# Mutating a minibinder against 1,4-dihydroxy-2-naphthoyl-CoA hydrolase

The target was 1,4-dihydroxy-2-naphthoyl-CoA hydrolase from Burkholderiales.

Target sequence: MEESSFFEVEKLIRFQHCDPAGIVFYPQYFVLFHELIEDWFGKGLGVDYGSFISSQRLGIPTVHLECNFAAPSKIGDVLTFRLAVRKLGSTSIALSLSACDKDQVRVHVNQTVVLLSLESRQPQPISADLRSRMSSFLVAEQTA

Starting minibinder: SNYDLDRVPIKLKHKGKVVEFSIPMSEYEAAMNRKVTERAIKSLFKNGKINKAEFEMLKKLFLQ

This is the structural model for those sequences.
Amino acid sequence: MEESSFFEVEKLIRFQHCDPAGIVFYPQYFVLFHELIEDWFGKGLGVDYGSFISSQRLGIPTVHLECNFAAPSKIGDVLTFRLAVRKLGSTSIALSLSACDKDQVRVHVNQTVVLLSLESRQPQPISADLRSRMSSFLVAEQTA
Amino acid sequence: SNYDLDRVPIKLKHKGKVVEFSIPMSEYEAAMNRKVTERAIKSLFKNGKINKAEFEMLKKLFLQ
């Protein structure tokens, strides 16, 4: 049954994320979103990210990024970080990532990554097993 | 469907303003470092990929 296709984590905005005025330093969002992707692998997909890199020798380099900085966030904010899969290609995964305070979107990202062999530096087909796991987070185009 | 794995095309939107550019993958992966971010923004300006107003905006947002 499920209509919930989001992977979500709440994150506290800390001093390390901010400029001296206490406003989130925008490159830190990409660190926070990468952490969300890693958590999604572990907790959402059941795939240990360290083993994915170290043992399977796979990576997911970013090949396209669109980011909307819709509203600032500050030290002490607790934001909901959400991930959904917009599209699964043969070797690519298109993601929708957001950081929200309740209904207010602070940052939204459309990010496409490619499954890549770290040995050959060639794109790899997403395995049937991994594709099945990622499909649990696939959302309809109009919701994204 | 063929992706350029050496560069990352990026589109940023802030307060209705849009900046589009690309950076080397190595710089994208290192962007969490403030000095790498500073270098990337300065390079975009020197190479005419962003104008003066966009340069000042990115400095305020990213190099605070």

All structures and binding changes were predicted computationally, and none was measured.

## V8I and A53K

The first candidate carried V8I and A53K and was predicted to bind more weakly than the starting design. The mutations lay in the binder's first strand and second helix, respectively. Neither design could be placed reliably on the target, so contacts offered no explanation.

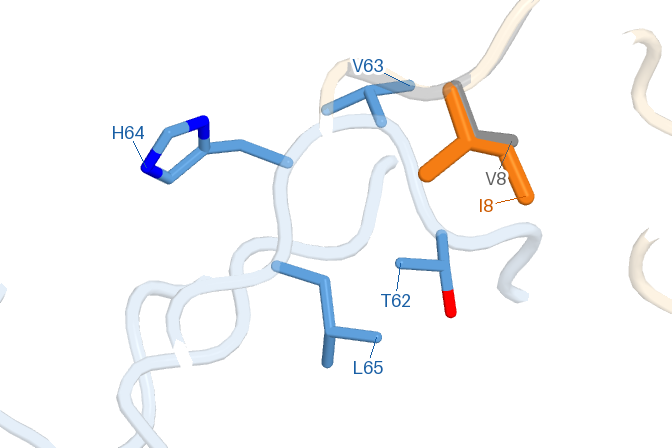
V8I is shown near target T62, V63, H64 and L65, with the old side chain gray, the new one orange and target residues blue. Here and below, any dashes link polar atoms that lie close in one sampled model; the text counts only contacts that most of the models share.

## V8I and L61K

Pairing V8I with L61K also gave weaker predicted binding than the start. L61K put a charge in place of a hydrophobic side chain in the second helix, but the binding mode remained uncertain.

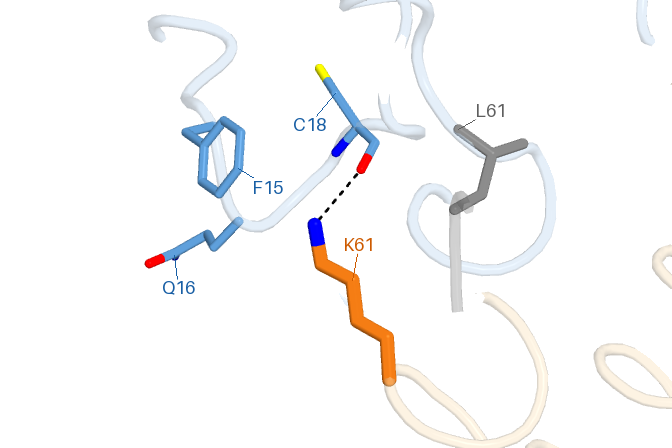
L61K is shown near target F15, Q16 and C18, with the old binder superimposed on the new pose.

## R34Y

With R34Y included, the binder was expected to track the starting design closely. Exchanging a charge for an aromatic ring in the first helix did not settle its placement, and the mutation was dropped.

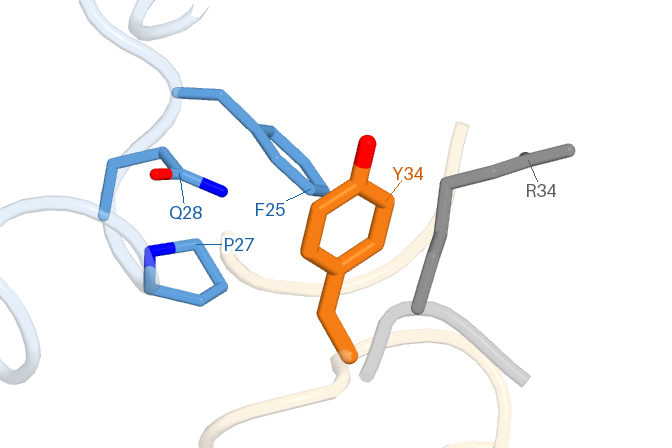
R34Y is shown with target F25, P27 and Q28.

## D6E and K11Q

Under D6E and K11Q, modelled binding was impaired. One lengthened an acidic loop residue and the other removed a charge from the first strand. Without a dependable pose, the cause was unclear.

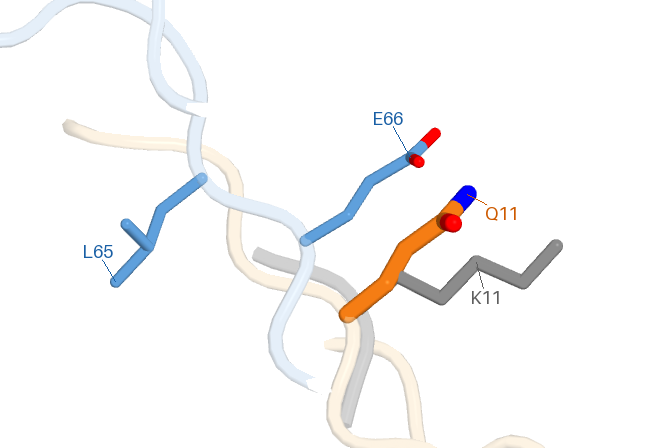
K11Q appears beside target L65 and E66.

## M25R and T37S

For the candidate with M25R and T37S, predicted affinity improved, making it the best design so far. A defined pose emerged, in which the binder's loop residue R25 hydrogen-bonded to the backbone of target T62, while S37 in its first helix made no persistent contact. Arginine offers hydrogen-bond donors that methionine's side chain lacks and may have anchored the binder, although neither mutation was tested alone.

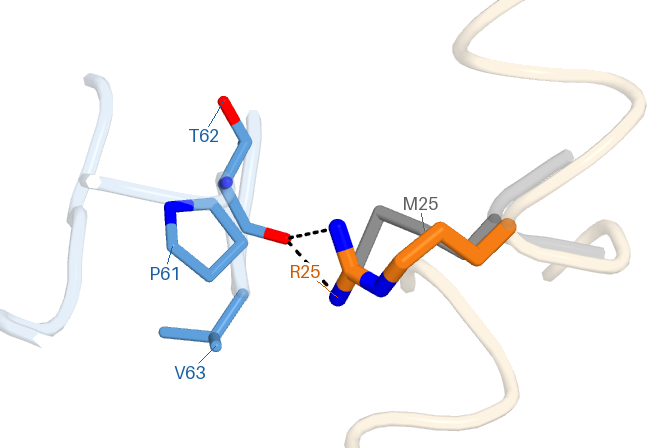
M25R is shown with target P61, T62 and V63.

## H14Q and L61Q

Together, H14Q and L61Q were unfavorable for predicted binding. Binder H14, in the first strand, and L61 had both rested against target Y26, with H14 also hydrogen-bonding to it. With the glutamines, the pose became uncertain again, perhaps because flexible polar side chains covered that aromatic ring poorly.

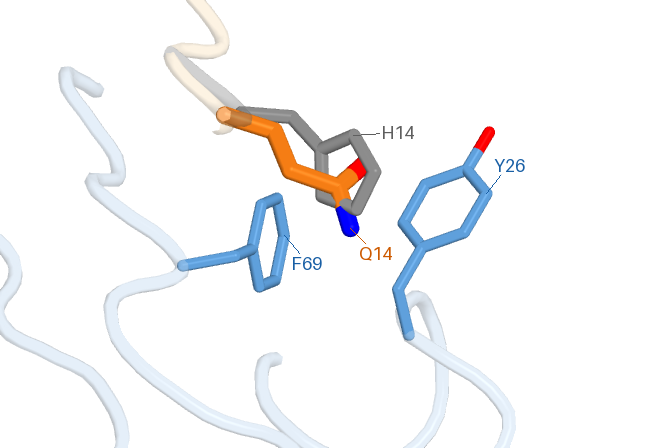
H14Q appears beside target Y26 and F69.

## P9S

Built from the best design so far, the P9S candidate was the stronger binder in the prediction and was carried forward. In the first strand, proline had lain against target V63 and H64 and formed a backbone hydrogen bond with L65. Serine kept that bond, extended the backbone pairing to V63 and hydrogen-bonded to H64. Proline lacks an amide hydrogen, so replacing it probably let the two strands pair more fully.

Nearby, binder Y3 exchanged target S92 for T112, and binder L5 gained packing against target V114 and P123.

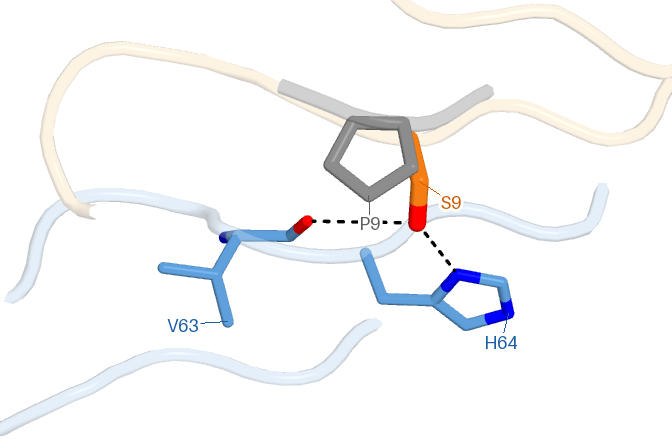
P9S is shown with target V63 and H64.

## K11Y

The K11Y candidate bound more weakly in the model than the best design so far. Both residues paired with the backbone of target L65 and C67 and lay against E66, so the contacts did not explain the decline. Lysine's positive charge may simply have suited that acidic neighbor better.

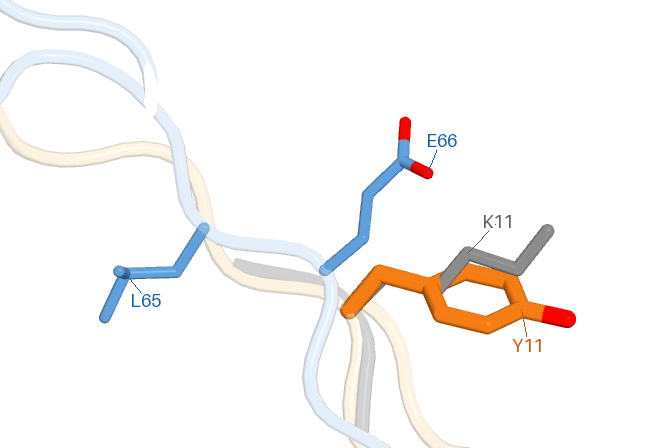
K11Y appears beside target L65 and E66.

## H14Y and N33L

With H14Y and N33L, the binder was predicted to outbind the best design so far by a wide margin, and both were kept. Position 14 gave up target Y26 and set its new ring against F69. In the first helix, where N33 had made no lasting contact, leucine reached target P27 and F30.

Binder I10 also gained contact with target L65, and binder L12 with target Y26 and C67, although some packing elsewhere was lost. Better coverage of this hydrophobic surface plausibly explained the gain, which could not be assigned to either mutation alone.

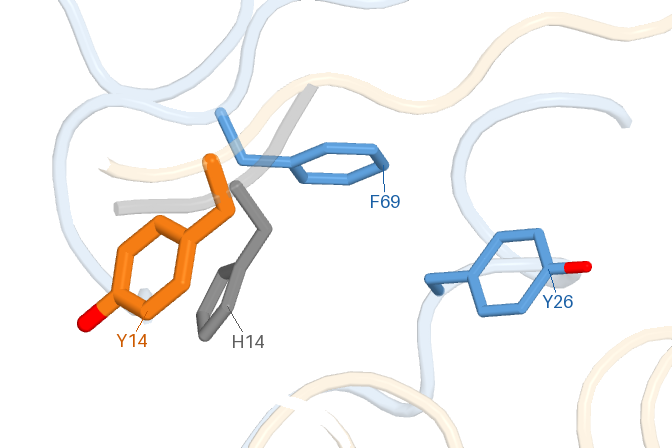
H14Y is shown with target Y26 and F69.

## K13Y and A30F

Computed binding under K13Y and A30F was severely impaired. Tyrosine preserved the first strand's backbone pairing with target C67 and F69 but lost lysine's salt bridge and packing with E66. In the first helix, A30 had fitted against target P27, whereas phenylalanine found no stable partner, and binder L33 also lost P27. The missing charge, the added bulk or both could have been responsible.

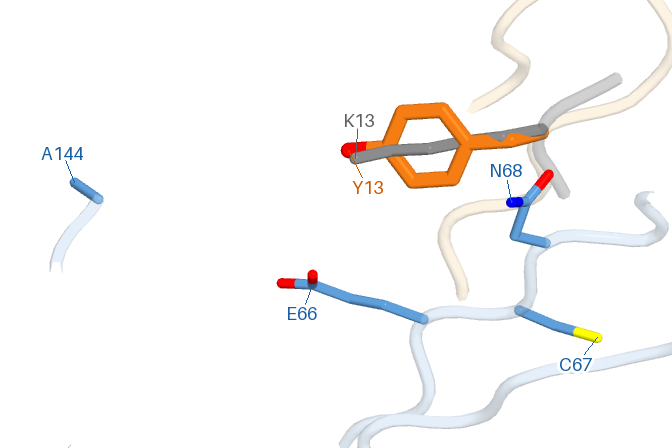
K13Y is shown with target E66, C67, N68 and A144.

## K17L

For K17L, predicted affinity improved, and the mutation was retained. This second-strand position made no consistent target contact before or after, and binder L61 lost its packing against target F69. The contacts therefore did not account for the gain.

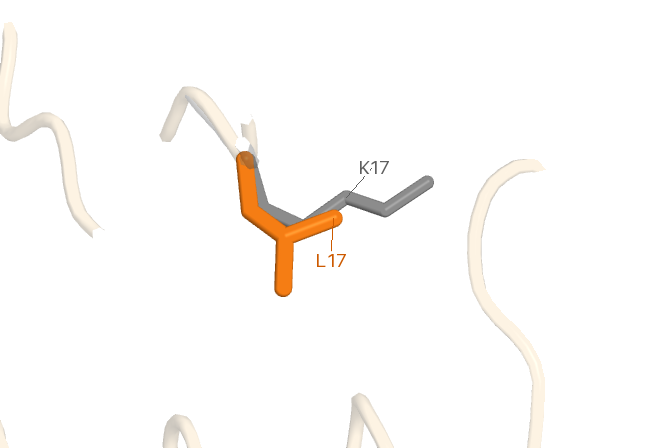
K17L is shown with no target residue close enough to draw.

## V8I and M32K

The combination of V8I and M32K was favorable for modelled binding and was carried forward. Valine had only grazed target T62, V63 and L65, whereas the larger isoleucine settled against T62. Position 32, in the first helix, had no regular target partner as either residue, but the backbone of neighboring L33 gained a hydrogen bond to target Y26. Since V8I had also appeared in two unfavorable pairs, any benefit from it may have depended on the rest of the sequence.

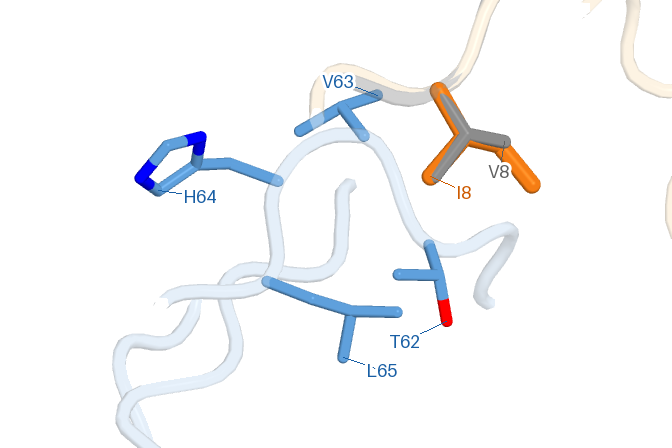
V8I appears beside target T62, V63, H64 and L65.

## F62H

Introducing F62H into the best design so far produced a weaker predicted binder. In the second helix, phenylalanine had packed against target Y26 and F69. Histidine instead met target F25 and formed a backbone hydrogen bond with Y26. Binder Y14 also lost target F69, and binder Q64 lost its hydrogen bond to target D19. New contacts from binder L61 and L63 apparently did not compensate for the disrupted aromatic cluster.

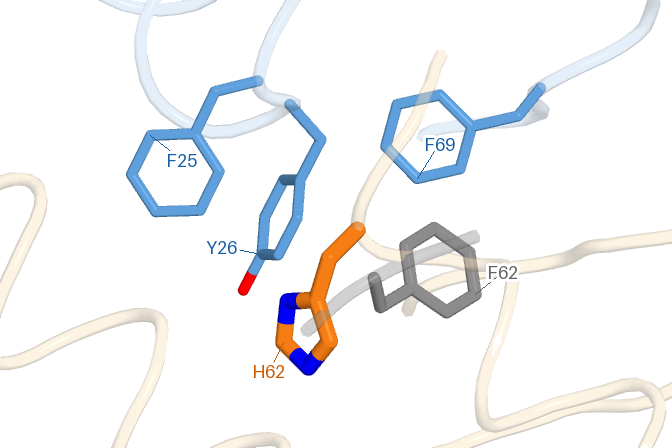
F62H is shown with target F25, Y26 and F69.

## F62Y and Q64L

The candidate with F62Y and Q64L was computed to bind far more weakly than the best design so far. Tyrosine maintained the packing against target Y26 and F69. The binder's terminal Q64 had contacted target F25 and hydrogen-bonded to D19 and the backbone of I23 and V24, but leucine merely brushed D19. Loss of this polar network was the likelier cause, though a cost from tyrosine's hydroxyl could not be excluded.

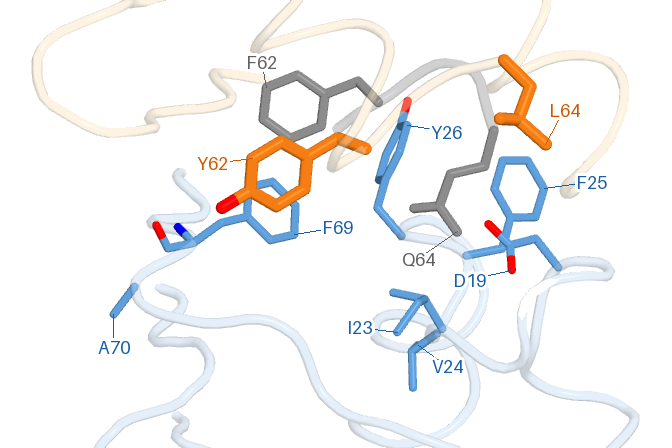
Q64L and F62Y are shown with target D19, I23, V24, F25, Y26, F69 and A70.

## L5F and L12F

With L5F and L12F included, the binder was expected to underperform the best design so far. Both rings kept the leucines' partners, with position 5 adding target P61, V63 and L116 and position 12 adding target F30. However, binder S9 lost a side-chain hydrogen bond to the backbone of target V63, and binder Y3 and K13 lost packing against target T112 and E66, respectively. The extra bulk may have disturbed the neighboring fit.

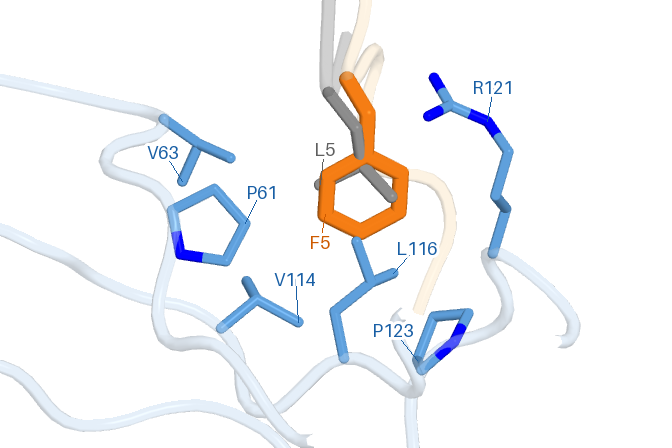
L5F is shown with target P61, V63, V114, L116, R121 and P123.

## S9A and K13N

Under S9A and K13N, predicted binding was preserved, and the best design so far stayed unchanged. Alanine lost the hydrogen bonds to target H64 but kept the backbone pairing, suggesting that the earlier gain owed more to removing proline than to adding a hydroxyl. Asparagine replaced the salt bridge with hydrogen bonds to target E66 and N68, while binder K11 formed its own salt bridge to E66, possibly compensating.

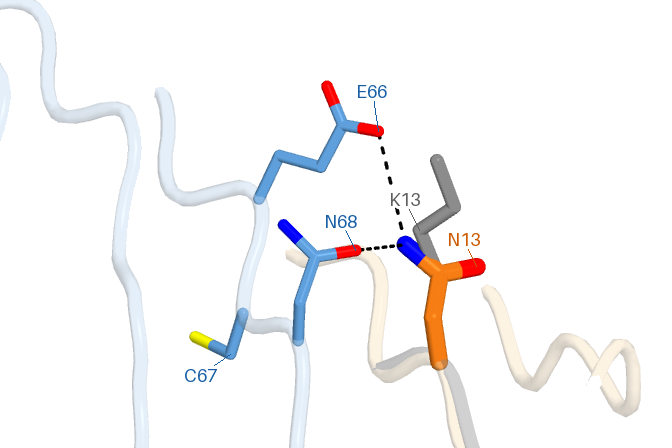
K13N appears beside target E66, C67 and N68.

## The final design and what the predictions favored

The best design overall carried V8I, P9S, H14Y, K17L, M25R, M32K, N33L and T37S. It had a confidently modelled interface and was predicted to bind far better than the start.

Final sequence: SNYDLDRISIKLKYKGLVVEFSIPRSEYEAAKLRKVSERAIKSLFKNGKINKAEFEMLKKLFLQ

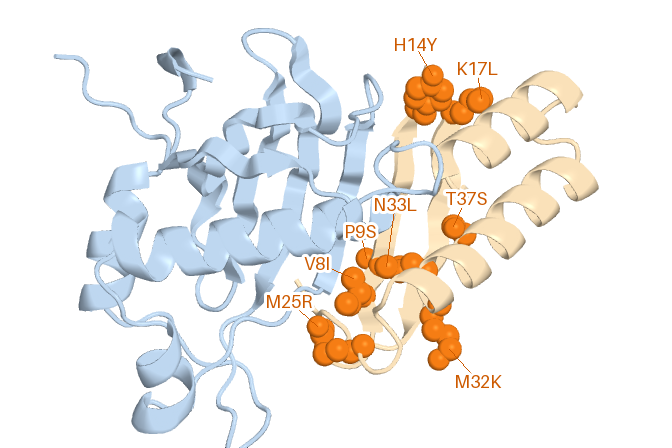
The final complex is shown with the target pale blue, the binder pale orange and side chains that differ from the start as orange spheres.

The predictions favored a binder strand whose positions 9, 11 and 13 paired with the backbone of target V63, L65, C67 and F69. This arrangement appeared to suit a small residue other than proline at 9, lysine at 11, and lysine or possibly asparagine at 13 beside target E66.

Around that strand, the preferred designs covered target Y26, P27, F30 and F69 with binder L12, Y14, L33 and F62, and target V114 with binder Y3 and L5. Polar side chains supplied further anchors: binder R25 bonded to the backbone of target T62, binder S37 ultimately to target Y26, and binder Q64 to target D19, I23 and V24.

The predictions disfavored tyrosine at binder position 11 and histidine at 62. Paired mutations also argued, less directly, against glutamine at 14 and 61, tyrosine at 13, leucine at 64, and phenylalanine at 5, 12 or 30, even where a larger side chain touched more of the target.